Researcher: The starting design is a nanobody against PhnN, a ribose 1,5-bisphosphate phosphokinase from Devosiaceae.

Target sequence: MTGIFVAVVGPSGVGKDSLIAFARARFEGSGRVTFVKRVVTREAHGGSEDHDSMDGAAFAAAEAAGQFALNWDAHGLRYGLPIALENDLQAGRAVVANLSRAVIPALVERYPHAVVVSVVADRDVIAQRLANRGRETEESIQRRLDRSVGDRLPASTVRIDNSGDLAVAGEQFVRLLQDVTAAVRA

Starting nanobody: QVQLQESGGGLVQPGGSLRLSCAASGSSFIFLEGGWYRQTPGNQRELVATIEHADFTKYADSLKGRFTISRENAENTVYLQMNSLKPEDTAIYYCKYMLLLVTRNAVDYWGQGTQVTVSS

Predicted starting complex, target first:
């Protein structure tokens, strides 16, 4: 049976990557879940190791060659998911990826059985996390919070609250992935 | 094919308590949301409470504080604890699950209903 695409969305500062890392540690070695790294455009000066990077020209060439299952823009950068993730789906593995909310319509059209996970947190918690990063004004943070309260996600979207301890949200996400992988194998 | 088994209804005196339960069984599924609705004769079903996968809860405003919804994850069972019952709470209570099945989008499943009667 074909595996399920699990898309993780939520505003910057909500802890999507931490939640994914928690689940990745739990499923490491299982062969049941593939955690897809995003390809991102940036100069070959890289501190982040959660992405595969390429320059903008290479990205445009890869896009033109159909090498991305999905791609999107965020924060002045371009992101893509390698088309190879479809090999994991065909093998019956769940695929987990961090996506922008804006990509969800394209996701659902391409992968109609995809599960969308919306990571949320209290406005004050998100605002504090964004302020602690030192890059945004209070006004900018407020605009992002207002935009992130979206009701444009599919009705089947699963919400996970990451306002408190990561382990609480992490176990909820792990439980969802256990259900997803059990549903495929059934 | 998913089936819901409701239990816990019955006759109770005003001020009393009941605990409704609703267990889901059958095909493999992903739990999205569970809830309780109630209906009196001649009226539409109205929301009592819902609970989502990550334990977000919602209650009808008039019932907040008296009723508590909860979920037993390992057993796919949703509970409604009803305290300080009043004659106005007399109704048929229906459980509802929203489930994601592997072969299709989210589907609503309804229980058959259980009678709660609060008398004299």
């Amino acid at each position: 049976m074909t595996g399920i695409f699990v898309a993780v969305v939520g505003p910057s500062g909500v802890g999507k990557d931490s939640l994914i890392a928690f689940a990745r540690a739990r499923f490491e070695g299982s062969g049941r879940v593939t955690f897809v790294k995003r390809v991102v455009t940036r100069e070959a000066h890289g501190g982040s190791e959660d992405h595969d990077s390429m320059d903008g020209a290479a990205f445009a060439a890869a896009e033109a060659a159909g090498q991305f299952a999905l791609n999107w823009d965020a924060h002045g950068l371009r992101y893509g998911l390698p088309i190879a993730l479809e090999n994991d789906l065909q093998a019956g593995r769940a695929v987990v990826a961090n996506l922008s909310r804006a990509v969800i319509p394209a996701l659902v059209e391409r992968y109609p059985h995809a599960v969308v996970v919306s990571v949320v947190a209290d406005r004050d918690v998100i605002a504090q996390r964004l302020a602690n990063r030192g890059r945004e004004t209070e006004e900018s943070i407020q605009r992002r919070l207002d935009r992130s309260v979206g009701d444009r996600l599919p009705a089947s979207t699963v919400r996970i609250d990451n306002s408190g301890d990561l382990a609480v949200a992490g176990e909820q996400f792990v439980r969802l992935l256990q259900d997803v992988t059990a549903a495929v194998r059934a | 094919q998913v089936q819901l088994q409701e239990s816990g209804g019955g006759l109770v005196q005003p001020g009393g308590s009941l605990r409704l339960s609703c267990a889901a069984s059958g095909s493999s599924f992903i739990f999205l949301e569970g809830g309780w609705y109630r209906q009196t004769p001649g009226n539409q079903r109205e929301l009592v409470a819902t609970i989502e996968h990550a334990d977000f809860t919602k209650y009808a405003d008039s019932l907040k504080g008296r009723f508590t919804i909860s979920r037993e994850n390992a057993e796919n069972t949703v509970y409604l604890q009803m305290n300080s019952l009043k004659p106005e709470d007399t109704a048929i209570y229906y459980c509802k699950y929203m489930l994601l099945l592997v072969t299709r989008n989210a589907v609503d499943y309804w229980g058959q209903g259980t009678q709660v009667t609060v008398s004299s």

How does it sit?

Modeller: Every structure and binding outcome here is a computer prediction, with nothing measured. Numbering runs sequentially along each chain, without an antibody scheme.

The nanobody covers a target strand, V158 to D161, and a helix, Q172 to V184. In CDR2, F56 lies across target R159, I160 and D161, and E52 forms a salt bridge with R159. Binder H53 and A54 each touch both strand and helix. In CDR1, S28 and I30 meet the helix, while L32 rests on target S156. CDR3's V102 reaches target M1 and A183. Framework N73 touches target R175, which also lies near the like charge of binder R71.

Researcher: What does N105->R in CDR3 do?

Modeller: Predicted affinity is about the same. Neither asparagine nor arginine keeps a lasting contact with the target, so the added charge has no evident partner. The starting design remains the incumbent, our best so far.

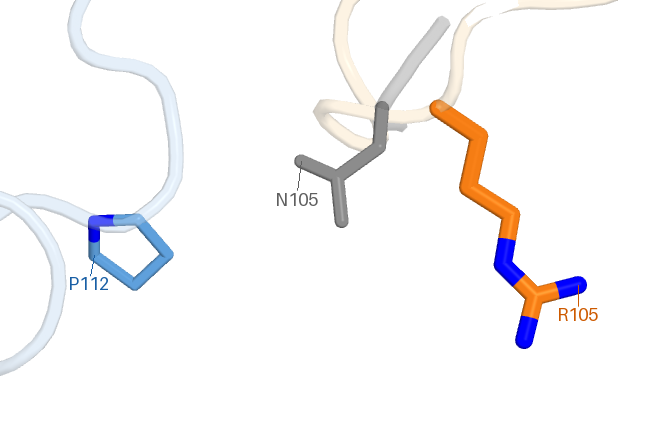
Binder N105->R near target P112, with the old side chain gray, the new one orange and the target blue. Throughout, dashed lines are the polar contacts of just the one model drawn; the text goes by what most predictions agree on, which may be fewer bonds.

Researcher: And F56->E/T103->N, in CDR2 and CDR3?

Modeller: This mutant is predicted to bind much worse. F56 covers the target strand, T103 only grazes target H113, and the mutant cannot be placed reliably. Trading an aromatic ring for a carboxylate near target D161 is a plausible cause, but the pair does not isolate it.

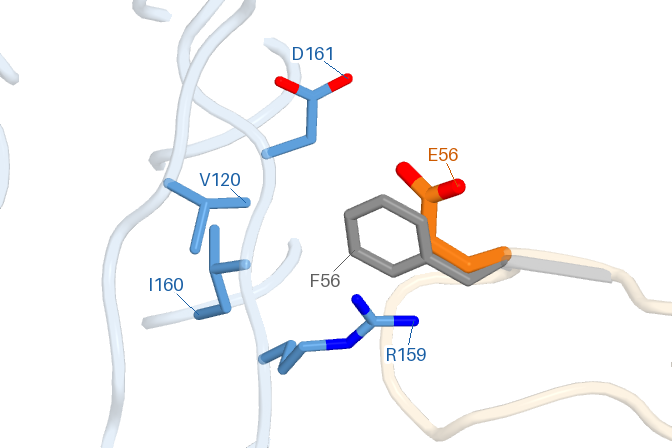
F56->E laid onto the incumbent's pose, beside target V120, R159, I160 and D161.

Researcher: What about A54->P in CDR2?

Modeller: It is expected to hurt badly. Alanine sits against target I160 and Q172, and its backbone hydrogen bonds to Q172. No dependable pose emerges with proline, which lacks an amide hydrogen and restricts the backbone, so it may distort this closely fitted loop.

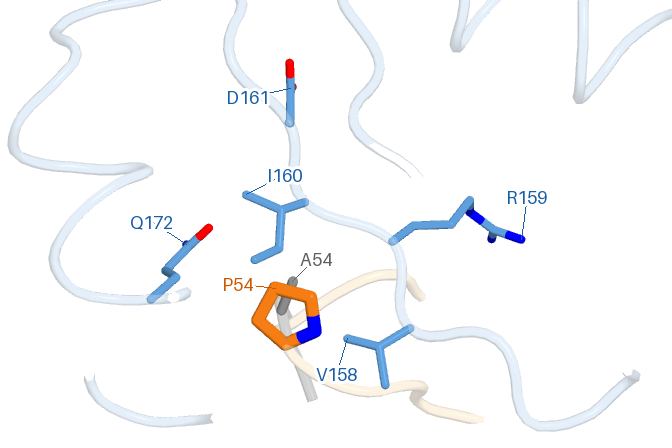
A54->P beside target V158 to D161 and Q172.

Researcher: How does I30->L in CDR1 fare?

Modeller: Predicted affinity is much higher, and this becomes the incumbent. Isoleucine contacts target D179 and V180; leucine keeps both and also reaches L176. Moving the branch one carbon outward probably suits the helix's hydrophobic face.

Elsewhere, binder H53 trades its hydrogen bond to the target Q172 backbone for one to D179. Binder S28 gains contact with target A186, and binder M98 with target A155.

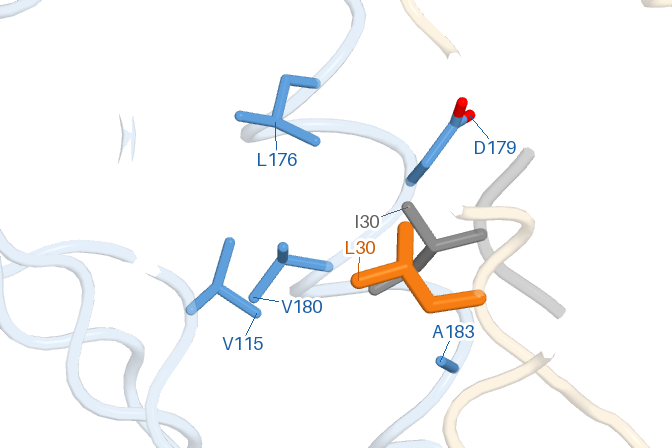
I30->L among target V115, L176, D179, V180 and A183.

Researcher: From there, what about L30->T/A106->Q, in CDR1 and CDR3?

Modeller: The pair is predicted to destabilize the complex severely. L30 lies on the helix, A106 merely brushes target S156, and the mutant's placement is uncertain. Shorter, polar threonine may fail to cover target L176 and V180, though the glutamine could contribute.

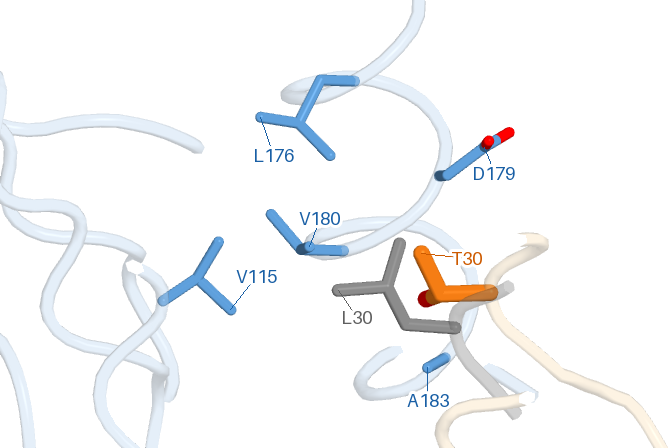
L30->T with target L176, D179 and V180.

Researcher: And L30->M/H53->S?

Modeller: Predicted affinity is far lower. In the incumbent, both residues touch target L176, and H53 also meets V158 and R175 and hydrogen bonds to D179. The mutant has no trustworthy pose. Serine may leave a gap and flexible methionine may fit less snugly, but their effects cannot be separated.

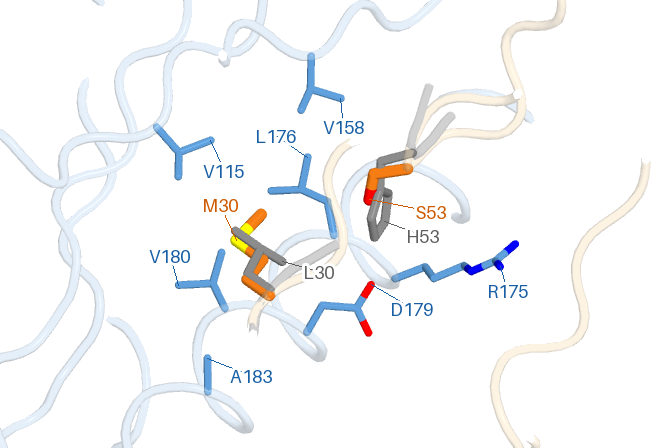
L30->M/H53->S with target V158, R175, L176, D179 and V180.

Researcher: What happens with V102->L in CDR3?

Modeller: It is predicted to bind about equally well, so valine stays. Both residues touch target A183 and hydrogen bond through their backbone to H113. Leucine also reaches target M1, I4 and V184, a reminder that extra contact need not bring a gain.

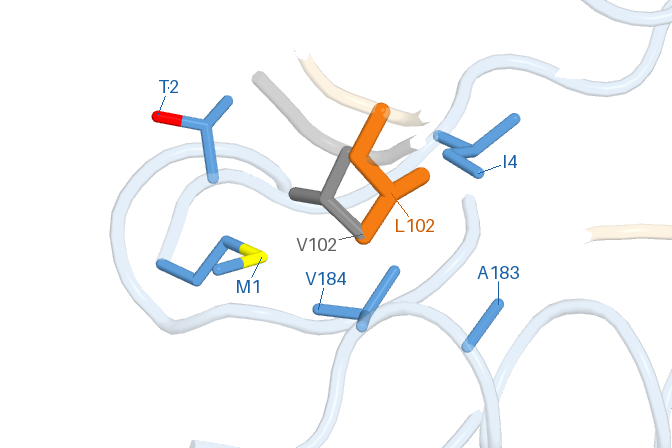
V102->L near target M1, I4, A183 and V184.

Researcher: How about A54->D?

Modeller: It is predicted to bind far worse. Alanine's methyl group lies against target I160, with the backbone bonded to Q172, whereas aspartate yields no reliable arrangement. A charge probably pays heavily for shedding water beside that hydrophobic side chain.

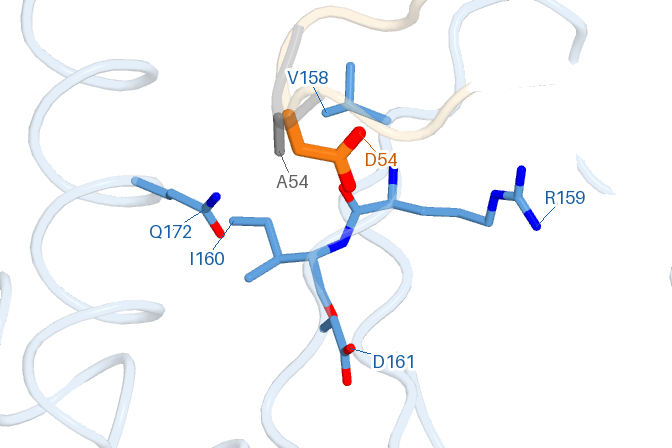
A54->D laid onto the incumbent's pose, near target I160, D161 and Q172.

Researcher: And S28->G in CDR1?

Modeller: This is expected to help, and it joins L30 in the incumbent. Serine hydrogen bonds to the target A183 backbone and touches A186, while glycine only skims them. The contacts do not explain the gain; perhaps glycine's backbone freedom lets the loop settle more comfortably.

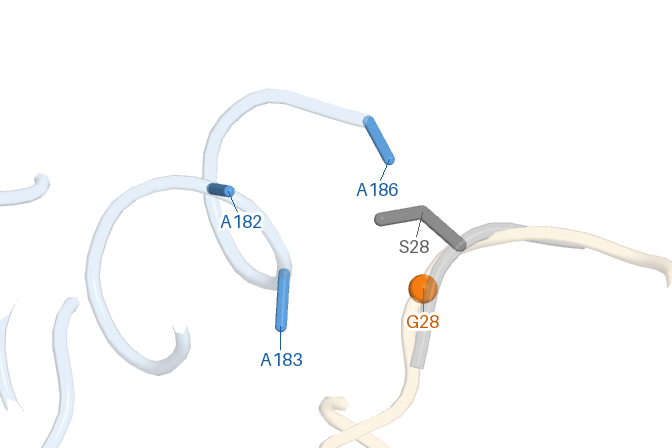
S28->G beside target A182, A183 and A186.

Researcher: What does H53->Y/M98->L do, in CDR2 and CDR3?

Modeller: It is predicted to stabilize the complex, and both substitutions enter the incumbent. Tyrosine keeps histidine's contacts with target V158 and L176 and its hydrogen bond to D179. It also lies against D179 and hydrogen bonds to the backbone of R175 and L176. Meanwhile, L98 has less contact with target A155 than methionine does, and binder A54 loses target Q172.

The larger ring and its hydroxyl plausibly suit this partly polar stretch of helix, but neither substitution appears alone, so the credit stays with the pair.

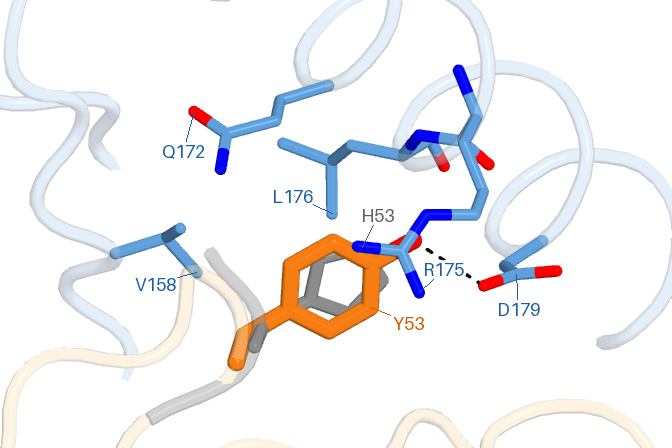
H53->Y among target V158, Q172, R175, L176 and D179.

Researcher: What about F56->T?

Modeller: Predicted affinity is much lower. Phenylalanine now spans target V120, R159, I160 and D161, and threonine holds none of them. Binder A54 also loses target I160, and a new backbone hydrogen bond from Y53 to target R175 does not compensate. The broad ring seems to hold this part of CDR2 against the strand.

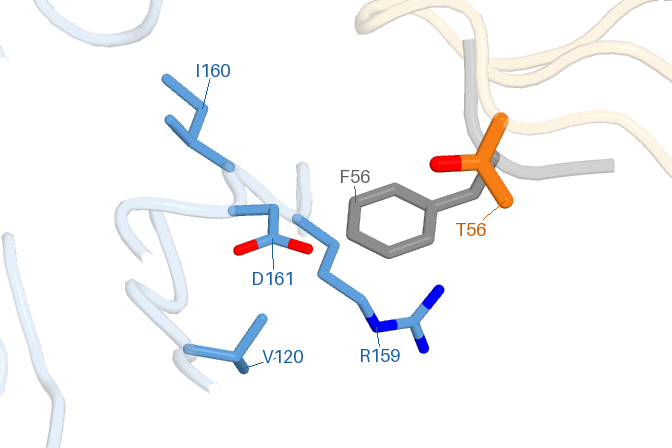
F56->T beside target V120, R159, I160 and D161.

Researcher: How does L32->F/A54->V fare, in CDR1 and CDR2?

Modeller: This mutant is predicted to bind worse. Both residues gain contacts: F32 adds target V115, T157 and V158 to S156, and V54 adds target Q172 to I160. However, binder F56 loses target V120 and I160, and Y53 no longer lies against D179. The added bulk may displace those aromatic neighbours, though either substitution could be responsible.

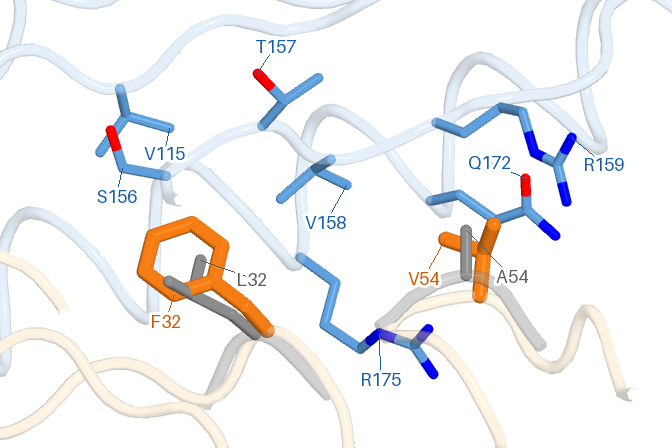
L32->F/A54->V with target V115, S156, T157, V158 and Q172.

Researcher: And K58->N in CDR2?

Modeller: Predicted affinity is essentially unchanged, and the incumbent stands. Neither side chain engages the target consistently, which probably explains why removing the charge matters little.

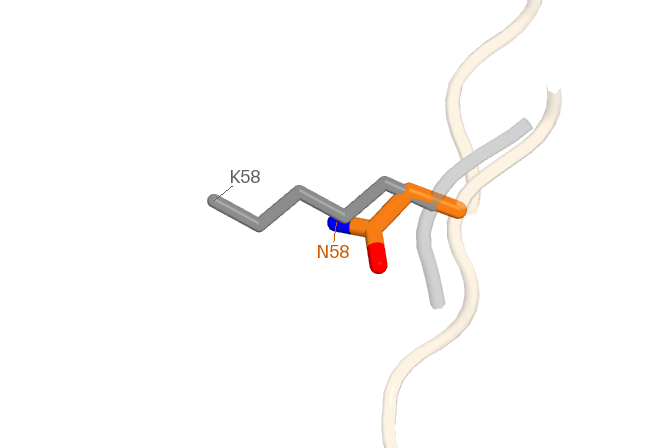
K58->N, with no target residue close enough to be drawn.

Researcher: What happens with F56->D?

Modeller: It is expected to hurt greatly. Aspartate retains none of the ring's contacts, and binder A54 again loses target I160. Binder D55 gains a salt bridge to target R175, to no avail. Repulsion from target D161 is possible, but neutral threonine also fares badly, so the missing ring is the simpler explanation.

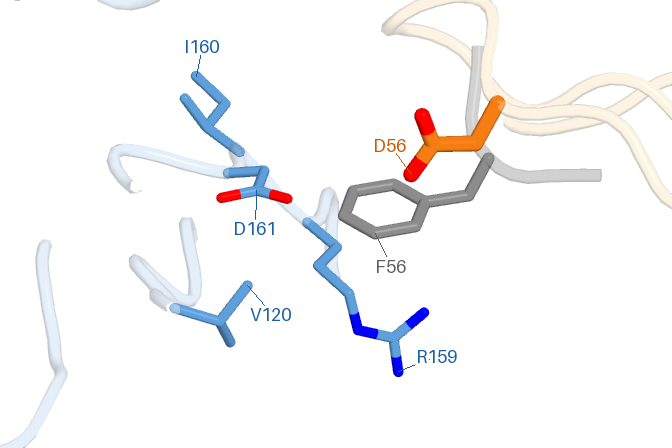
F56->D near target V120, R159, I160 and D161.

Researcher: How about A106->W in CDR3?

Modeller: Predicted affinity is lower. Alanine lightly touches target A155, while tryptophan finds no lasting contact despite its size. So small a change in contacts leaves the loss largely unexplained.

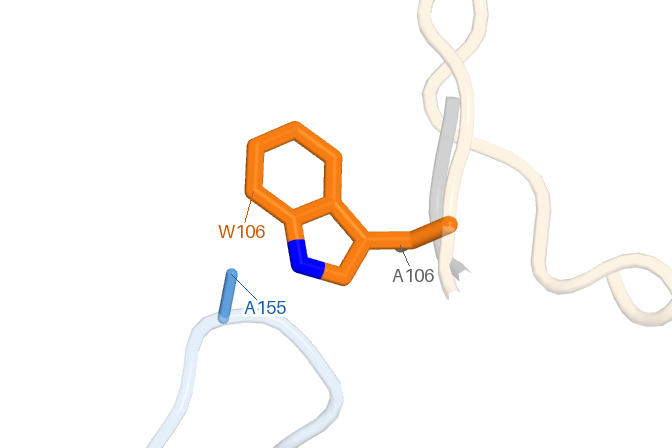
A106->W near target A155.

Researcher: And L32->P/F56->L?

Modeller: The pair is predicted to destabilize the complex strongly. Proline still touches target S156, which binder L98 now reaches too. But L56 keeps only target R159, and binder A54 once more loses I160. That resembles the single substitutions at 56, suggesting that hydrophobicity alone cannot replace the ring, although proline may also strain CDR1.

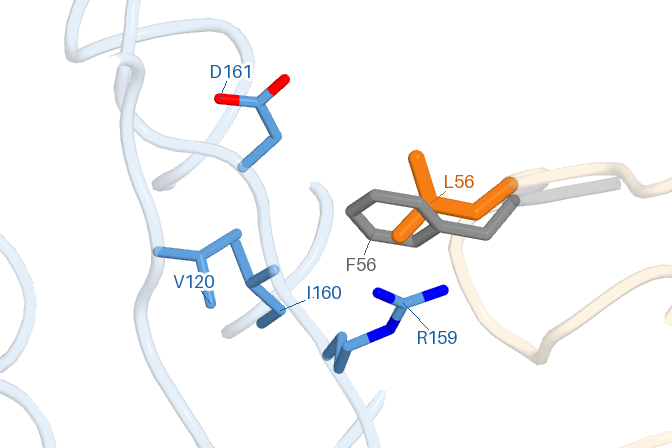
F56->L with target V120, R159, I160 and D161.

Researcher: What does L32->K do?

Modeller: It is predicted to bind much worse. Lysine exchanges leucine's contact with target S156 for a hydrogen bond to the T157 backbone. Binder L30 loses target V180, and Y53 gives up its hydrogen bonds to D179 and the R175 backbone, gaining one to the Q172 backbone. Accommodating the long, charged side chain appears to disturb the hold on the helix.

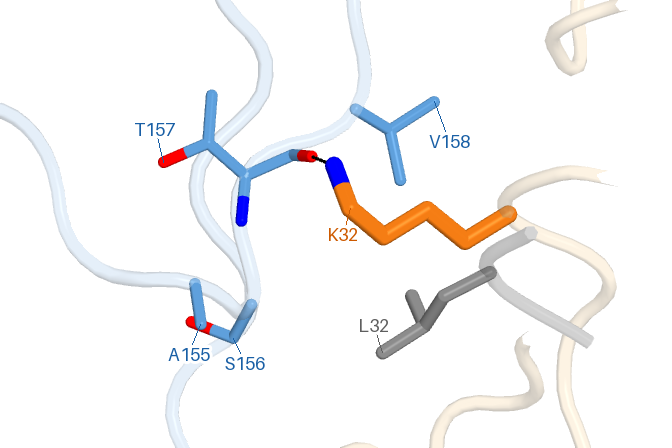
L32->K beside target A155, S156, T157 and V158.

Researcher: Which design comes out best overall?

Modeller: The incumbent carrying S28->G/I30->L/H53->Y/M98->L, which is predicted to bind much better than the start and has a confidently modelled interface.

Final sequence: QVQLQESGGGLVQPGGSLRLSCAASGSGFLFLEGGWYRQTPGNQRELVATIEYADFTKYADSLKGRFTISRENAENTVYLQMNSLKPEDTAIYYCKYLLLLVTRNAVDYWGQGTQVTVSS

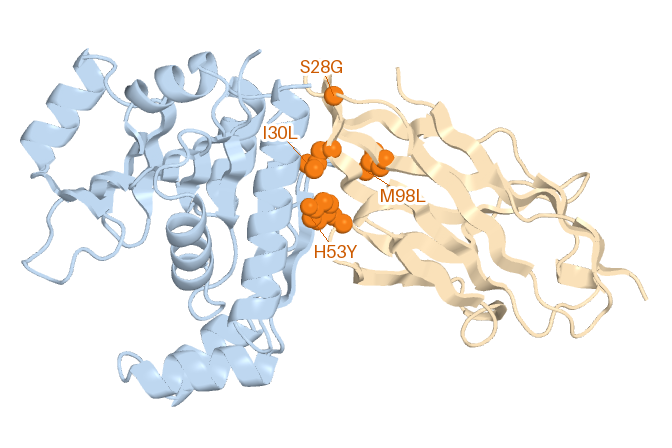
The whole final complex, with the target pale blue, the binder pale orange and side chains that differ from the start as orange spheres.

Researcher: What does this target want from a binder?

Modeller: The predictions favor well-fitted hydrophobic and aromatic side chains from CDR1 and CDR2, covering strand and helix together. Leucine at binder position 30 reaches target L176 and V180, and phenylalanine at 56 spans target V120 and R159 to D161. Tyrosine at 53 links target V158 to the helix and supplies hydrogen bonds, though its benefit is seen only alongside L98.

Around these, they favor glycine at 28, small, uncharged alanine at 54, and nonpolar leucine at 32. Binder E52 keeps its salt bridge with target R159, but no mutant probes its value.

They argue against charge at 32 or 54 in the forms tried, lysine and aspartate respectively, and against proline at 54, small or acidic residues at 56, enlarging 32 and 54 together, and tryptophan at 106. The substitutions at 58, 102 and 105 make little difference. A new contact is not expected to help when it comes at the expense of those made by binder L30, Y53 or F56.